Biochemist: A tryptophan sits in the helical part of this site, on the DNA-binding domain-containing methylated-DNA-[protein]-cysteine S-methyltransferase from Eubacteriales. Our binder is a nanobody, numbered sequentially rather than by an antibody scheme.

The target: MEKEYSQLTIDILSAIRRVPSGKVASYGAVAAAAGHPRGARMVVRVLHSLSKKEGLPWYRIVNVKGEIVLSGSGEMEQILLLKKEGVRFVSENRVEKSYFYDFK

The starting nanobody: QVQLQESGGGLVQAGGSLRLSCAASGIDISDYAAAWYRQTPGKQRERIAIILRSGTTLYVDSVKGRFTISRDDAKNTMYLQMNSLIPEDTAVYYCNLSTDFFGYSEEFWGRGTQVTVSS

This is the structural model for those sequences.
Amino acid sequence: MEKEYSQLTIDILSAIRRVPSGKVASYGAVAAAAGHPRGARMVVRVLHSLSKKEGLPWYRIVNVKGEIVLSGSGEMEQILLLKKEGVRFVSENRVEKSYFYDFK
Amino acid sequence: QVQLQESGGGLVQAGGSLRLSCAASGIDISDYAAAWYRQTPGKQRERIAIILRSGTTLYVDSVKGRFTISRDDAKNTMYLQMNSLIPEDTAVYYCNLSTDFFGYSEEFWGRGTQVTVSS
């Protein structure tokens, strides 16, 4: 057994991976899609801890307003990666609402 | 425990070149954005070049085309190649590693190395 993740973690990983290229999702929407609607903070922890190890599309996750919450180099990188996927911004750090993915 | 050590600074004639190195220990540079800053007396430290984790590089206009930032993750070292130097490039140069990633941020600085460009 090379990896032992909790079921909560597995569900969150799966939900994050469902967000397709050119779309974004909020932390709360990911948590809800994972079956844990109050688990937005666990989504943040999974993104922090597992993004590199699991190759997650971490940059597709934004807040409910479409804002990037990272700063500095993290903000720069997330903006560049989203723009590379064709995502448009209404301000320097806020994605147009039409880019939100509907998990349903 | 984390240490960044710059080397390669010194005195150079205008039109010359220098290569700065920044060796990291206690940290894996591949997890960070790497940058070079410079500072002249009485002024704020200015970021002049950055290389993001993706490999994308960004430069201020005053050094574009003359300076090249790079890194070698296997040697845990980043570099600044400085060509066509002018007296206005005289400054203390600092290497920097930074991250801000989902509620977690870290920033580390080197001690600085003096570059002096004589006319």

Structural biologist: That tryptophan is the target's W58. Every structure and binding change here is computed from modelled interfaces, not measured. Each step is compared with the parent, the best design so far.

Biochemist: What does I50T, in the binder's CDR2, do to complex formation?

Structural biologist: It is predicted to be disfavoured, so the parent stays. I50 rests against the target's M76, while the shorter, polar threonine finds no lasting partner, probably giving up useful hydrophobic contact. The binder's S30 also loses its hydrogen bond to target K52.

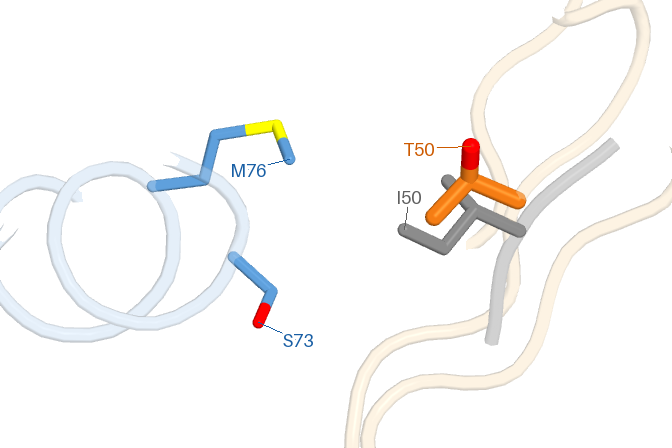
I50T near target S73 and M76, with the old side chain gray, the new one orange and target residues blue. Each close-up shows one of several predicted models, with close polar atoms joined by dashes; only those that persist from model to model count as bonds in the text.

Biochemist: Do L52F, R53W and F102Y together help or harm binding?

Structural biologist: Neither, really, in the prediction, and none is kept. In CDR2, F52 extends leucine's contact with target M76 and E77 to S73 and L80, while W53 trades a salt bridge with E77 for packing on target K52 and W58. In CDR3, Y102 hydrogen-bonds to target Y27. Gains and losses may cancel.

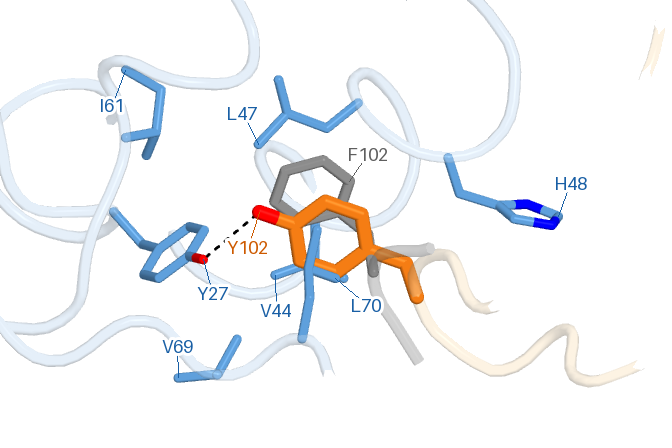
F102Y among target Y27, V44, L47, H48 and L70.

Biochemist: Choose a label for S30D, A33L and F102L: beneficial, detrimental or neutral.

Structural biologist: Strongly detrimental, by prediction, and all are dropped. No reliable complex emerges. In the parent, CDR1's S30 bonds to target K52, A33 grazes S73, and F102 nestles among Y27, L47, H48, W58 and L70. Leucine may fill that pocket poorly, but the blame cannot be divided.

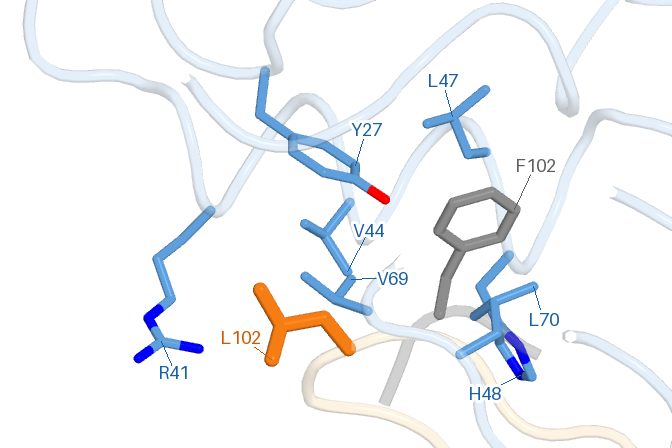
F102L beside target Y27, L47, H48 and L70.

Biochemist: Is T56A with D100N and S105N a gain in affinity?

Structural biologist: Yes, predicted affinity improves, making this the parent. In CDR3, D100 hydrogen-bonds to target S71, whereas N100 lies along S71 and G72 and bonds to the backbone and side chain of S73. An amide both donates and accepts hydrogen bonds, which may suit that stretch. A56 loosens contact with target L80 and N105 only brushes S71, though no replacement is tested alone.

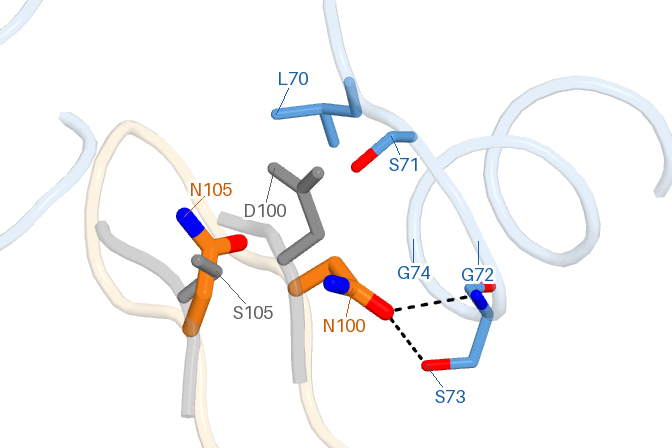
D100N and S105N along target L70 to G74.

Biochemist: How does complex formation respond to S54N, L58K and N105V?

Structural biologist: It is predicted to be heavily disfavoured, with no trustworthy pose, so the parent stands. Its CDR2 has S54 hydrogen-bonded to target E77 and L58 against target M76. Disturbing those bonds or putting a charge beside methionine could each hurt.

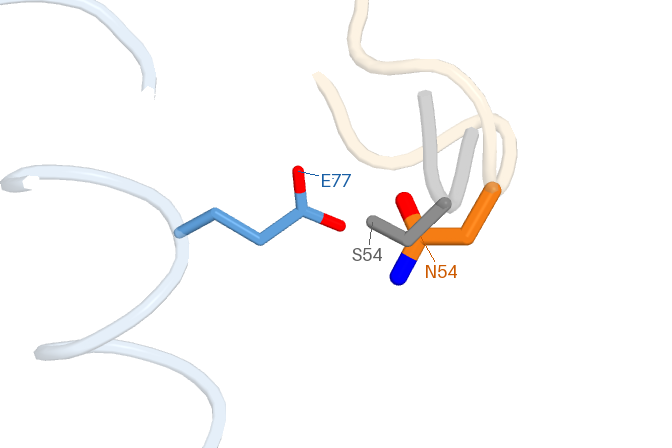
S54N near target E77, with the variant laid onto the parent's pose.

Biochemist: Tell me plainly whether S54W helps or harms.

Structural biologist: It harms predicted binding and is discarded. Tryptophan packs against target W58 and E77 but gives up serine's hydrogen bonds to E77, apparently a poor exchange. The binder's F102 also loses a backbone bond to target H48.

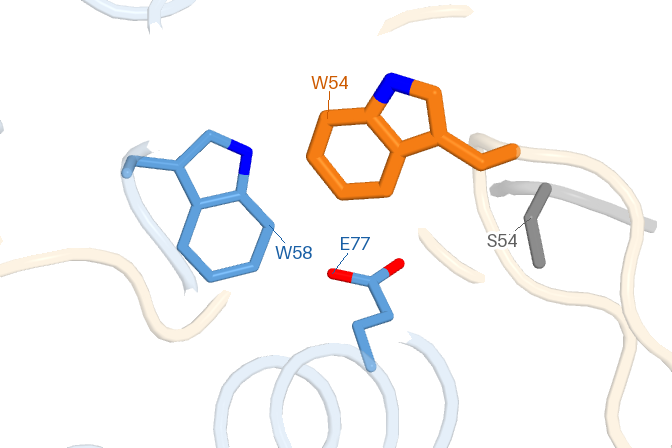
S54W beside target W58 and E77.

Biochemist: Which label fits L58I, F101L and F102L?

Structural biologist: Severely detrimental, the model says, so nothing carries forward. It cannot place this binder convincingly. The parent's F101 lies against target S51 and W58, with F102 in the neighbouring pocket. Leucines stay hydrophobic but lack the broad rings, a plausible cause, although L58I may contribute.

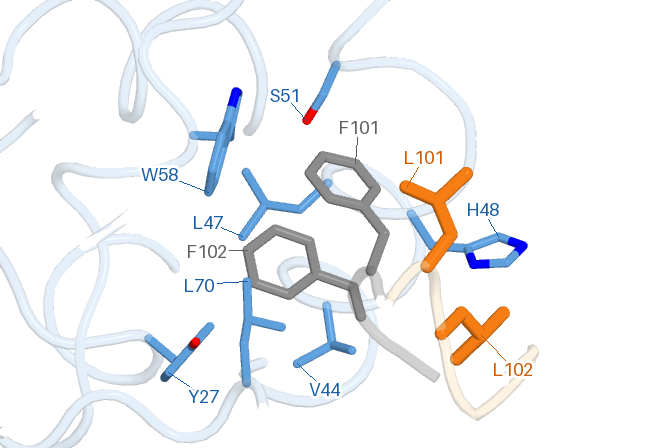
F101L and F102L near target H48, S51, W58 and L70, with the variant laid onto the parent's pose.

Biochemist: Does L52F alone raise affinity?

Structural biologist: Yes, computed affinity rises, and this becomes the parent. Phenylalanine keeps leucine's contacts with target M76 and E77 and also reaches S73 and L80, so the ring seems to cover this helix better. The binder's A56 and L58 now settle against L80 too, with L58 leaving M76.

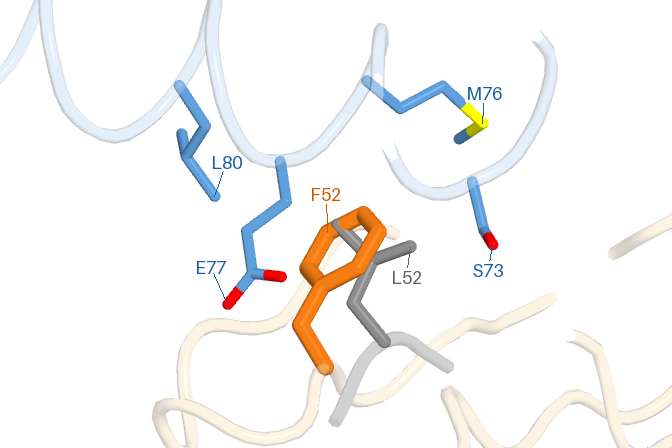
L52F against target S73, M76, E77 and L80.

Biochemist: Predict the effect of D28T, F102Y and Y104I on complex formation.

Structural biologist: It is predicted to be favoured, and all three enter the parent. Y102 keeps most of phenylalanine's pocket contacts, leaves target W58, and hydrogen-bonds to Y27. I104 lies on target H48 as tyrosine does, and position 28 makes no steady contact either way. The binder's F101 gains target L70. The new hydroxyl is a tempting explanation, but it is not isolated.

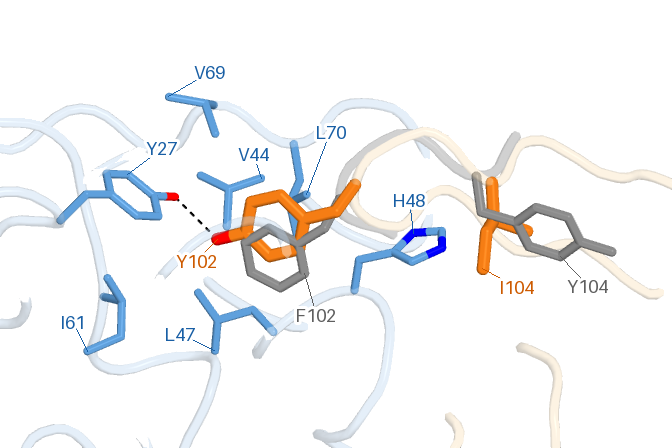
F102Y and Y104I around target Y27, V44, L47, H48 and L70.

Biochemist: Do S54N, A56G and S98R help or harm?

Structural biologist: They harm predicted binding greatly, and the parent remains. N54 keeps contact with target L81 but loses the bonds to E77. G56 has no methyl group to offer target L80. In CDR3, R98 merely leans on target S73, where serine makes a hydrogen bond. These losses probably add up.

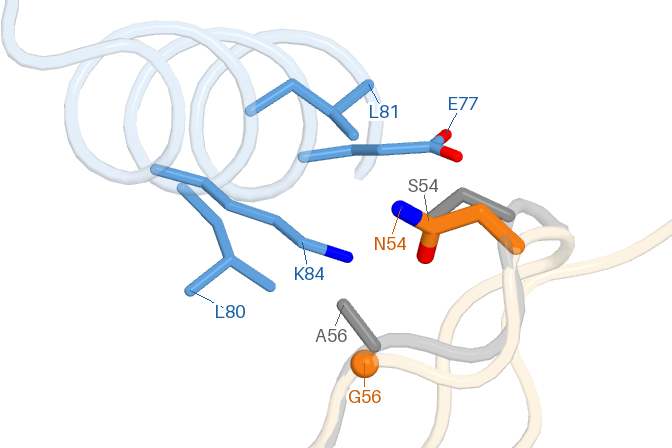
S54N and A56G facing target E77, L80, L81 and K84.

Biochemist: Is R53W beneficial, detrimental or neutral?

Structural biologist: Neutral in the model, so arginine stays. In this parent R53 hardly reaches target E77. Tryptophan bonds to E77 and packs on target K52 and W58, and the contacts don't explain why that brings no gain.

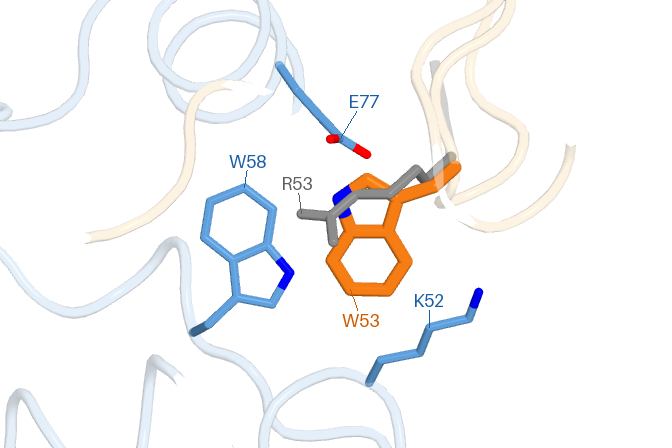
R53W among target K52, W58 and E77.

Biochemist: Do F52H, F101S and Y102Q improve affinity?

Structural biologist: No, expected affinity falls sharply, and they are set aside. No dependable pose is found. The parent's F52 covers the target's M76 helix, F101 meets W58, and Y102 occupies the Y27 pocket. Smaller, more polar side chains presumably strip too much nonpolar surface from both patches.

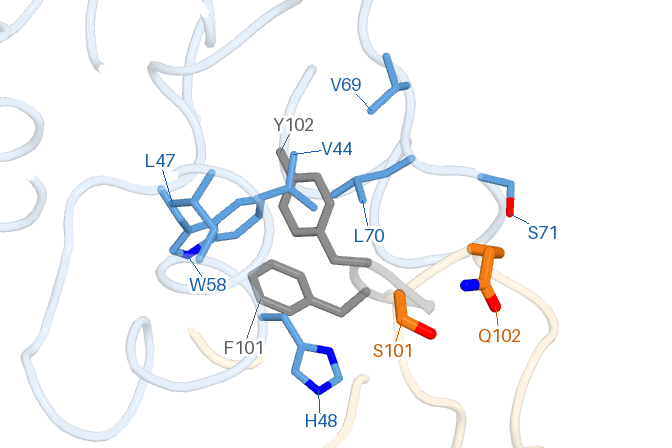
F101S and Y102Q near target L47, H48, W58 and L70, with the variant laid onto the parent's pose.

Biochemist: What happens to complex formation with F52R, L58W and Y102F?

Structural biologist: It is predicted to be strongly disfavoured, without a credible pose, so we keep the parent. Earlier parents dock with F102, so I suspect the charge replacing F52 or the bulk replacing the binder's L58, both beside target L80.

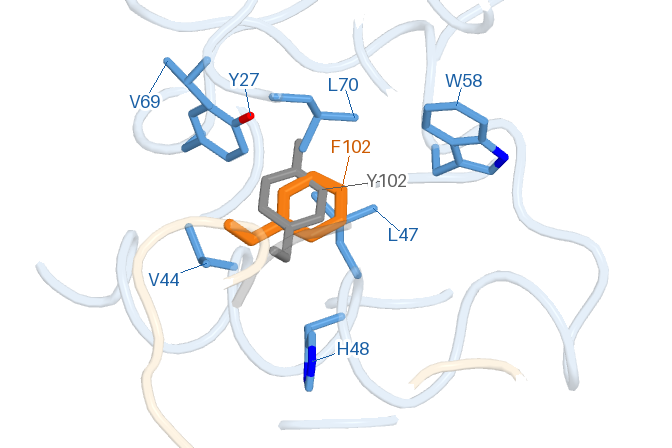
Y102F among target Y27, L47, H48, W58 and L70.

Biochemist: Help or harm from D31T, N100Q and Y102F?

Structural biologist: Considerable predicted harm, leaving the parent unchanged. In CDR1, T31 forfeits aspartate's salt bridge to target K52. F102 cannot hydrogen-bond to target Y27, and F101 slips off L70. Q100 preserves asparagine's contacts, so the lost polar pairings are the likelier causes.

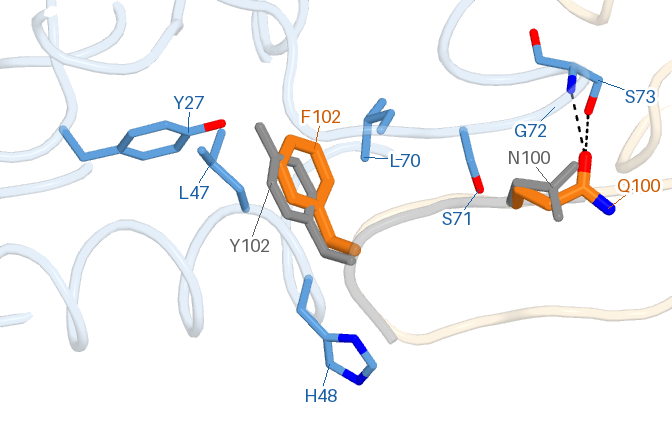
Y102F and N100Q near target Y27, H48 and S71 to S73.

Biochemist: How would you label D31W, S54F and S98M?

Structural biologist: Markedly detrimental, as computed, and none is retained. Each swaps a polar interaction for packing: W31 loses the salt bridge to target K52, F54 the side-chain bond to E77, and M98 the bond to S73. The binder's N100 gains backbone bonds to target S73 and G74, apparently too little compensation.

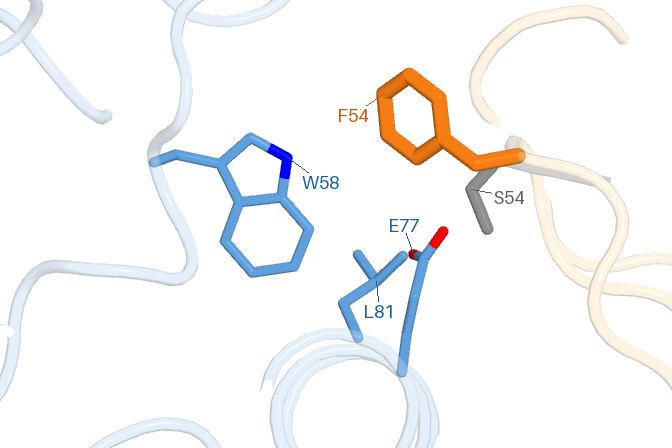
S54F beside target W58, E77 and L81.

Biochemist: Is S54N by itself a gain-of-affinity replacement?

Structural biologist: No, it reduces predicted affinity, so serine stays. Asparagine only skims target E77 and L81, and the binder's F52 loses target S73. Polarity alone seems insufficient here, and serine's short reach probably positions the bonds to E77.

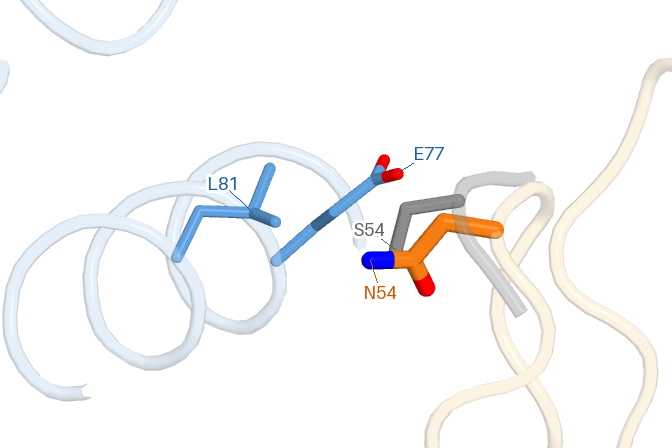
S54N near target E77 and L81.

Biochemist: Which design comes out best overall?

Structural biologist: The one carrying D28T, L52F, T56A, D100N, F102Y, Y104I and S105N. It is predicted to bind far better than the start, with a confidently modelled interface.

Its sequence: QVQLQESGGGLVQAGGSLRLSCAASGITISDYAAAWYRQTPGKQRERIAIIFRSGATLYVDSVKGRFTISRDDAKNTMYLQMNSLIPEDTAVYYCNLSTNFYGINEEFWGRGTQVTVSS

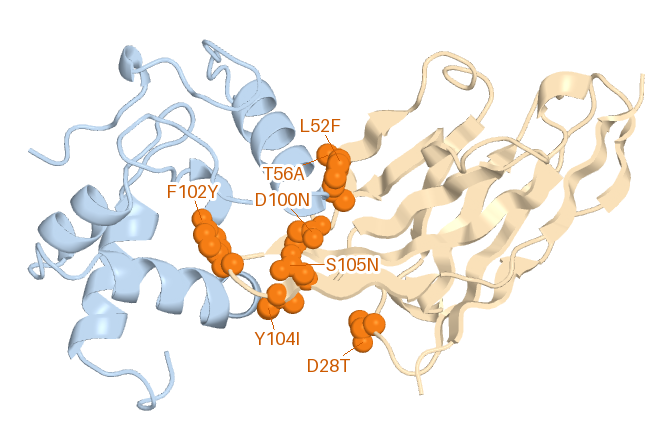
The final complex, with the target pale blue, the binder pale orange and side chains that differ from the start as orange spheres.

Biochemist: So what does this target want from a binder?

Structural biologist: The predictions favour aromatic rings on two patches. In CDR2, F52 covers the target's M76 to L80 surface, flanked by nonpolar A56 and L58. In CDR3, F101 meets target W58 and Y102 fills the pocket by Y27 and H48. Around them belong compact polar partners: binder S54 for target E77, S98 and N100 for S73, and acidic D31 for K52.

The models argue against shrinking the rings, making them much more polar, or trading those polar partners for bulk, though much of that evidence comes from combined replacements. Single replacements support keeping I50 and S54 and choosing F52, while extra contact at position 53 earns no predicted benefit.